# Side-chain changes in a minibinder against a MarR family regulator

Target, a MarR family transcriptional regulator from Nitrobacteraceae: MIAPLVSDLDEQERALLAMDVAWVQWRSEFRQKIVAGGDKPVRSIFEADMIFAIVAHHALKGRPVTLKELATYFGSIATEATISRHIDDMVKNSLVERRLDGKDRRRMFLIPTRRLEGIGHQFEQARLRIMREHGFVWNGGKSTE

Starting binder, 63 residues: MTYLERYFLAAIEYVKEQAKKTGDIEKAKKLAVDLLNYFFGGQLSKEEAEELLKKAFEIIEED

Predicted starting complex, target first:
């Protein structure tokens, strides 16, 4: 008898599950493409994706974040030390640069590189493609109410 | 068992179904490791991660 977990899901739930699996597969393979020198450091993809989004978002708004500010988004999820190690990896891979605050030299702003910005576009295109492949489409923000 | 652990195992069942179509069990096991890391990151102890992964591999290897 097959395990019923997948077969117990309705069509939409099964599509969501398949979409999640497809994203993880793509994201993991993509990570291997950007790791310099064949190194494969073991770090949470979820934490890396959150850091990516926060750093890029604030830079686009003209208000880049510091490491301390970035760490506040993680609360009890991850320590500043853990986040700092992620940033070290991103700097090594030419994804982020550190820039001193002109007013407070103890503060270091996190600046996305052109490479990170290009990766962000690829992430969004992959998410959109995977969502469409599983029947999830953007309706332009309209509500039927 | 937590909700996230159950959702992870449902994802493993889906991976198993795809592996039956391709015949590639080793690819399925690699994906299971990636799913575990993605869903849980560093939130599981070594022992918890090993136990959950063992369950995932057993599911994938079932007929």
């Amino acid at each position: 008898m097959i395990a019923p977990l997948v077969s117990d899901l309705d069509e939409q739930e099964r599509a969501l599950l398949a979409m999640d699996v497809a994203w993880v597969q793509w994201r993991s393979e993509f990570r291997q493409k950007i790791v310099a020198g064949g190194d494969k450091p073991v770090r949470s993809i979820f934490e890396a994706d959150m850091i990516f989004a926060i750093v890029a978002h604030h830079a686009l708004k003209g208000r880049p974040v510091t490491l301390k500010e970035l760490a506040t988004y993680f609360g009890s999820i991850a320590t500043e030390a853990t986040i700092s190690r992620h940033i070290d990896d991103m700097v090594k891979n030419s994804l982020v640069e550190r820039r001193l605050d002109g007013k407070d030299r103890r503060r270091m702003f996190l600046i996305p590189t052109r490479r990170l910005e290009g990766i962000g576009h690829q992430f969004e295109q992959a998410r959109l493609r995977i969502m469409r492949e599983h029947g999830f489409v953007w309706n332009g923000g309209k509500s039927t109410e | 068992m937590t909700y996230l652990e159950r959702y992870f195992l449902a994802a493993i069942e889906y991976v198993k179904e795809q592996a039956k179509k391709t015949g590639d069990i080793e690819k399925a096991k690699k994906l299971a490791v990636d799913l575990l890391n993605y869903f849980f990151g560093g939130q599981l102890s070594k022992e918890e991660a090993e136990e959950l992964l063992k369950k995932a591999f057993e599911i994938i290897e079932e007929d």

The site was mostly helical. Tyr7, Glu13 and Tyr14, on the binder's first helix, lay against target Val6, Leu17, Ala18 and Val21, with a hydrogen bond from Tyr7 to target Asp20. Leu31, Asp34, Leu35 and Tyr38, on its second helix, covered target Val21, Trp23, Val24, Gln25, Ser28 and Ile45.

All structures and outcomes came from computational prediction, not measurement. Each mutant was made from, and compared with, the best binder so far, called the parent sequence.

## Mutant 1

Glu13→Lys reversed a charge on the first helix, where the glutamate had packed against target Val6. Predicted affinity stayed about level. The lysine only grazed target Leu5 and Val6, suggesting that the original contact contributed little.

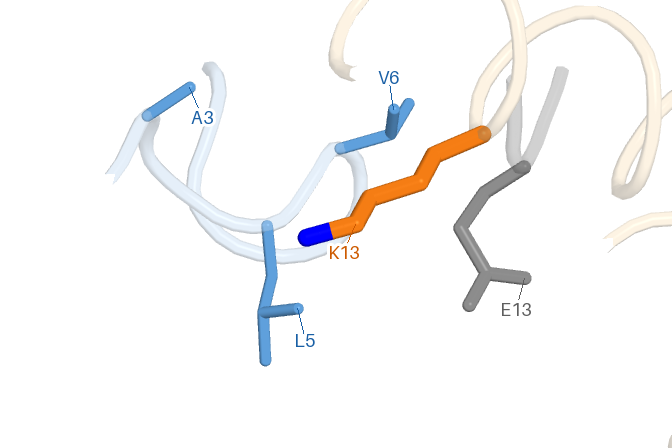
Glu13→Lys near target Ala3, Leu5 and Val6, with the old side chain gray, the new one orange and target residues blue. Each close-up shows one of several predicted models, with close polar atoms joined by dashes; some don't hold up in repeat predictions, and the text doesn't count them.

## Mutant 2

Lys20→Ala and Asp34→Gly shortened a residue with no steady target contact and one that rested on target Ser28. The pair seemed to hurt predicted binding. No reliable pose emerged. Glycine may have cost both the Ser28 contact and helix stability, but neither change was tested alone.

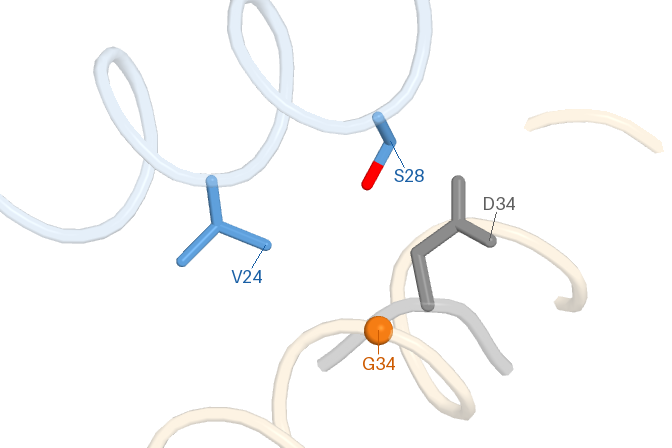
Asp34→Gly beside target Val24 and Ser28.

## Mutant 3

Leu9→Pro and Glu13→Arg both fell on the first helix, where Leu9 made no lasting target contact and Glu13 touched target Val6. Modelled binding was compromised. The pose shifted, although Arg13 still reached Val6. Since lysine had been tolerated at 13, the helix-breaking proline was the likelier cause.

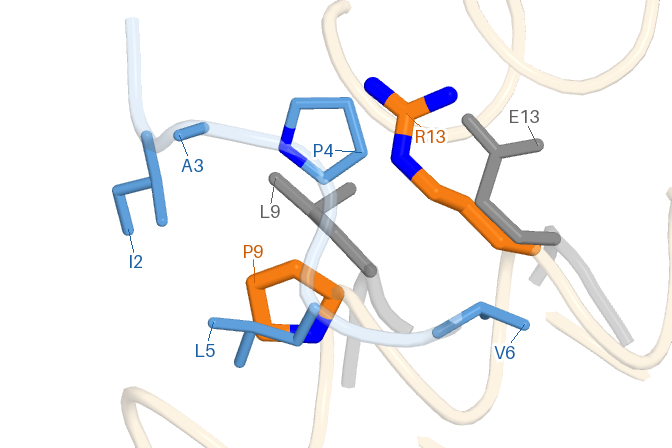
Leu9→Pro and Glu13→Arg alongside target Ile2 through Val6.

## Mutant 4

Val15→Phe enlarged a first-helix residue that had just brushed target Val21. The result was a steep decline in predicted binding. The binder could not be placed confidently, perhaps because the ring crowded the interface or the binder's own core.

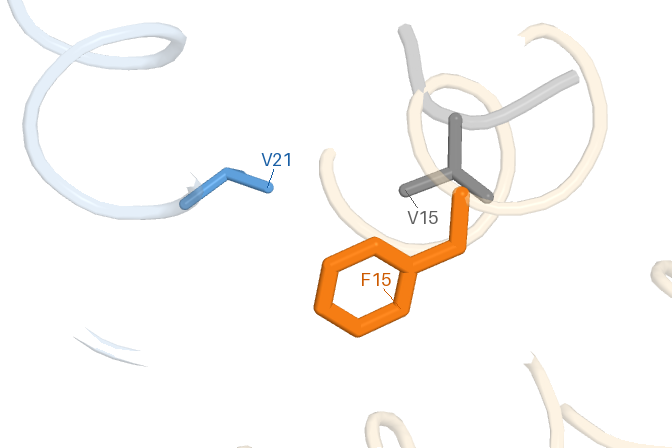
Val15→Phe next to target Val21.

## Mutant 5

Ala10→Gly removed a methyl group that skimmed target Leu5, Val6 and Leu17, while Lys20→Glu reversed a charge with no steady partner on the target. The mutant roughly matched the parent sequence in predicted binding. The pose moved, with Gly10 lightly touching Val6 and Leu17 and Glu20 still unengaged. Neither original side chain appeared essential.

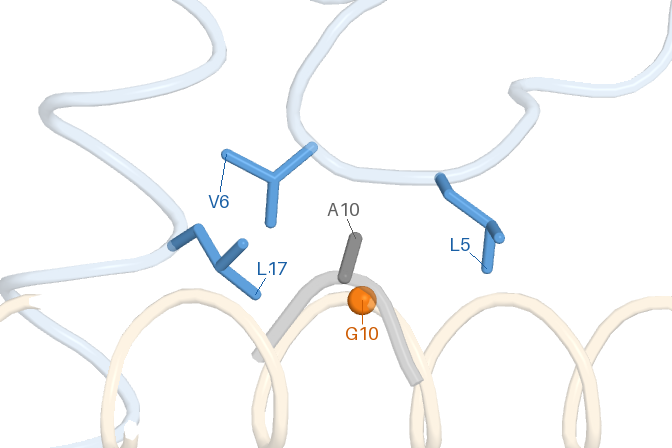
Ala10→Gly near target Leu5, Val6 and Leu17.

## Mutant 6

Ala10→Arg lengthened that same lightly contacting residue, and Lys30→Glu replaced a second-helix lysine that grazed target Gln32. Computed affinity was near parity. Arg10 packed on target Leu5, Leu9 and Leu17, and Glu30 made no steady contact. Position 10 apparently had room to spare, though the extra packing brought the pair no net benefit.

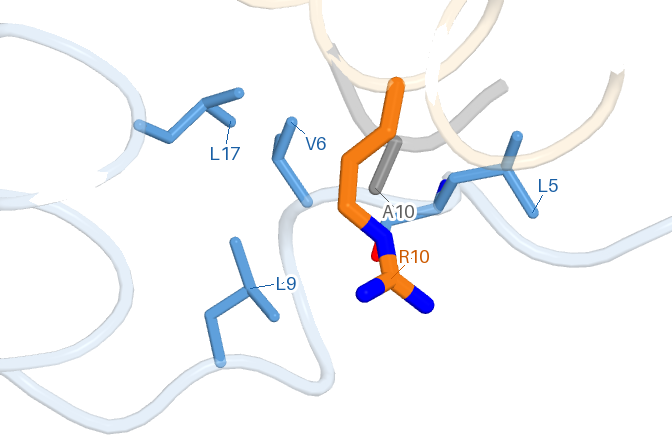
Ala10→Arg among target Leu5, Val6, Leu9 and Leu17.

## Mutant 7

Tyr7→Phe removed the hydroxyl from a residue that packed on target Leu17 and hydrogen-bonded to target Asp20. This seemed not to matter for predicted binding. Phe7 kept Leu17 but lost the bond. In a shifted pose, binder Asp34 gained a salt bridge to target Arg31, Leu31 reached target Val24, and Tyr38 traded target Ile45 for Asp20. These adjustments may have offset the loss.

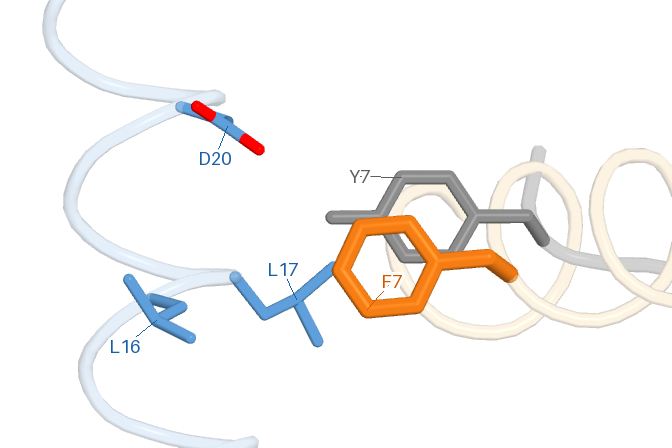
Tyr7→Phe beside target Leu16, Leu17 and Asp20.

## Mutant 8

Lys27→Glu and Leu35→Phe altered the second helix, where Lys27 had brushed target Gln25 and Leu35 had sat on target Val21 and Val24. Binding was predicted to suffer. The model found no dependable pose. The ring may have fitted the valines poorly, or the glutamate may have been repelled by target Glu29; the effects could not be separated.

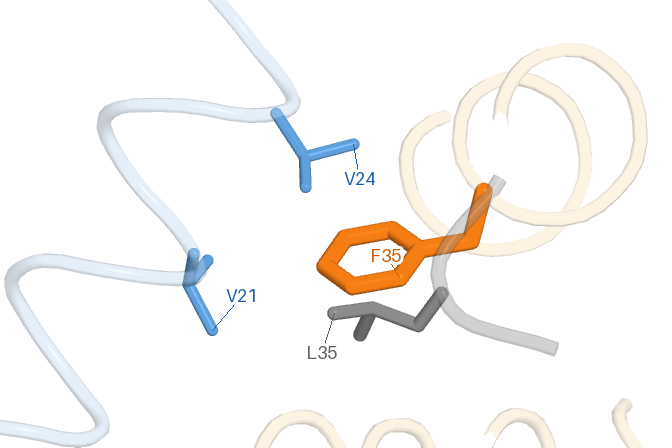
Leu35→Phe against target Val21 and Val24.

## Mutant 9

Ala11→Trp put the largest side chain where alanine had lightly touched target Leu17 and Val21. A large drop in predicted binding followed. No trustworthy pose remained, suggesting too little room between the first helix and the target.

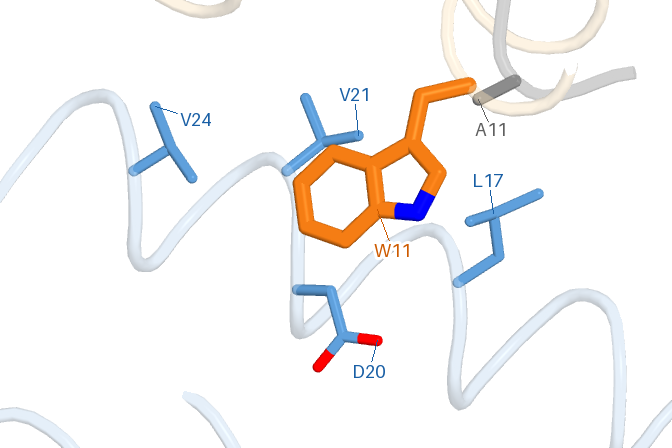
Ala11→Trp facing target Leu17, Asp20, Val21 and Val24.

## Mutant 10

Ala28→Gly trimmed a second-helix residue with no steady target contact. The mutant outperformed the parent sequence in predicted binding and replaced it. Gly28 also stayed clear of the target, but binder Gly41 gained a backbone hydrogen bond with target Ser44, and binder Gln43 bonded to target Glu47. A subtle repositioning of the helix was possible, though local contacts did not explain the gain.

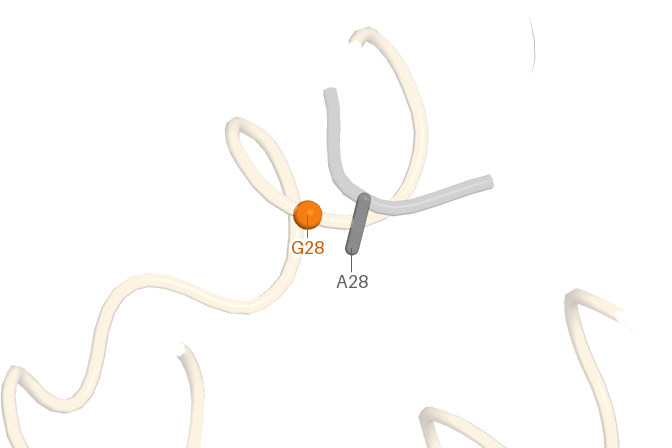
Ala28→Gly, with no target residue close enough to draw.

## Mutant 11

Glu13→Met was combined with Tyr38→Phe. Glu13 had touched target Val6. Tyr38 had hydrogen-bonded to target Trp23 and Asp49, packed on Trp23, Val24, Arg27, Ile45 and Phe46, and made backbone bonds with the last two.

Predicted affinity fell. Met13 lost Val6, and in a shifted pose Phe38 packed only on target Asp20, Val24 and Phe46. Binder Glu17 also lost its salt bridge to target Arg14. The hydroxyl had plausibly anchored the ring, although the methionine could have contributed to the loss.

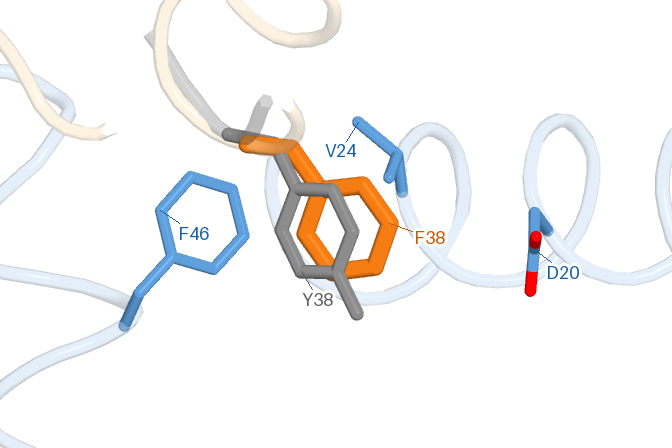
Tyr38→Phe with target Asp20, Val24 and Phe46, the old binder laid onto the new pose.

## Mutant 12

Ala11→Leu revisited the alanine that skimmed target Leu17 and Val21. The change appeared to hurt modelled binding. Leu11 did pack on both residues, but, like tryptophan, it was probably too bulky to let the helix sit well.

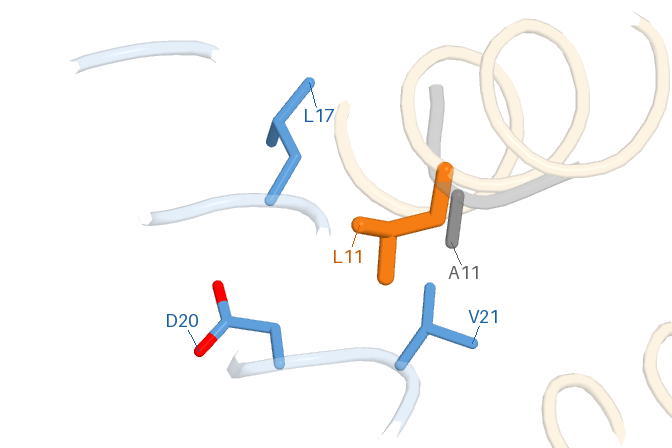
Ala11→Leu facing target Leu17, Asp20 and Val21.

## Mutant 13

Phe39→Tyr added a hydroxyl to a second-helix residue that packed on target Phe46 and bonded through its backbone to target Ser44. Predicted binding was weakened. Tyr39 instead packed on and hydrogen-bonded to target Asp20, while binder Tyr7 lost its bond there. The shifted pose gained some contacts but gave up those from Tyr14 to target Val21 and Glu17 to target Arg14. The new hydroxyl may have competed with Tyr7.

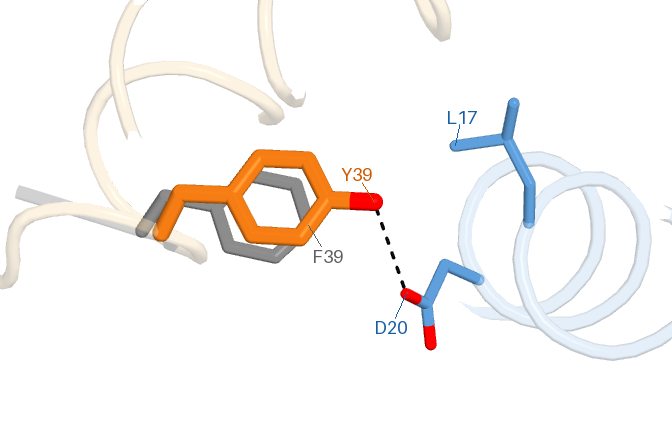
Phe39→Tyr near target Leu17 and Asp20, the old binder laid onto the new pose.

## Mutant 14

Arg6→Met removed a positive charge from a first-helix residue that grazed target Leu5. It brought a decline in computed binding. Met6 made the same faint contact. Farther away, binder Leu35 gained packing on target Val21, and Gly41 lost its bond with target Ser44. The charge may have mattered, but the contacts offered no clear explanation.

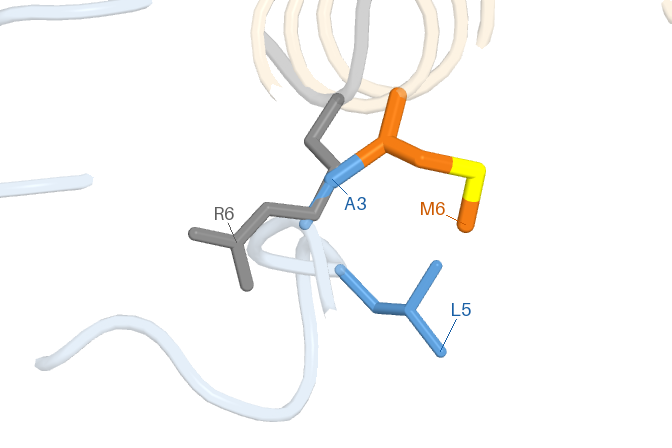
Arg6→Met near target Ala3 and Leu5, the old binder laid onto the new pose.

## Mutant 15

Arg6→Lys kept the charge beside target Leu5, and Asn37→Asp added one at a second-helix residue that had packed on target Pro41. The mutant far outperformed the parent sequence in predicted binding, and both changes were carried forward.

Lys6 packed on Leu5. Asp37 hydrogen-bonded to target Ser44 and the backbone of Ile45 and Phe46. As the pose shifted, binder Ala11 settled on target Leu17 and Lys27 paired with target Glu29, while Glu17 lost its bridge to target Arg14. A carboxylate suits the exposed backbone NH groups at a helix start, making Asp37 a plausible contributor, but neither change was isolated.

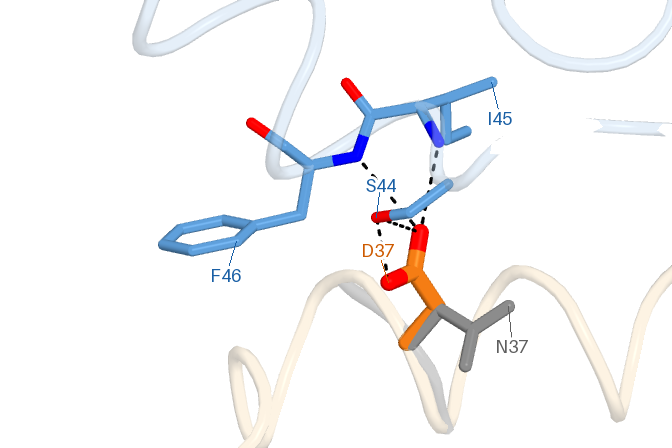
Asn37→Asp at target Ser44, Ile45 and Phe46, the old binder laid onto the new pose.

## Mutant 16

Lys30→Arg exchanged basic residues at a position by then lacking steady target contact. Predicted affinity was essentially unchanged, and the parent sequence was kept. Arg30 likewise found no partner, and the loss of Ala11 packing on target Leu17 had no evident cost.

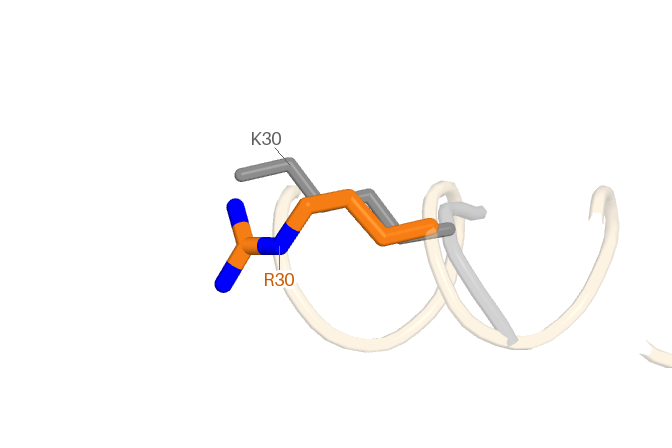
Lys30→Arg, with no target residue near enough to draw.

## What the target favored

The best design was mutant 15, carrying Arg6→Lys, Ala28→Gly and Asn37→Asp. Its interface was modelled confidently, and it was predicted to bind far better than the starting binder.

Final sequence: MTYLEKYFLAAIEYVKEQAKKTGDIEKGKKLAVDLLDYFFGGQLSKEEAEELLKKAFEIIEED

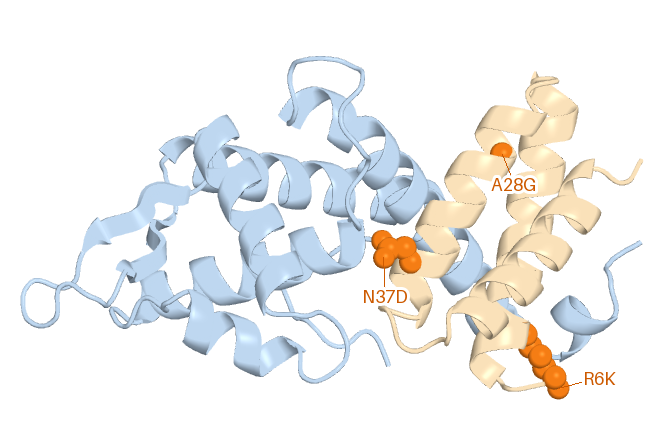
The final complex, with the target pale blue, the binder pale orange and side chains that differ from the start as orange spheres.

The predictions favored hydrophobic cover for target Leu17, Ala18, Val21 and Val24, supplied by binder Tyr7, Ala11, Tyr14, Leu31 and Leu35. Position 7 accepted either tyrosine or phenylalanine, whereas 11 and 15 did better with their small original side chains and 39 with phenylalanine. Glycine was preferred to alanine at 28, for unclear reasons.

Polar anchors bordered this patch in the best model: Asp37 at target Ser44 to Phe46, Tyr38 bonded to target Asp49, Asp34 at target Ser28 and Arg31, and Lys27 at target Glu29. Their individual contributions were not isolated, nor was that of Lys6, though a basic residue at 6 fared better than methionine. Positions 10, 13, 20 and 30 tolerated some substitution.

The predictions argued against bulk at 11 or 15, a hydroxyl at 39 and, less certainly, proline or glycine at 9 and 34 respectively, or phenylalanine at 35 or 38.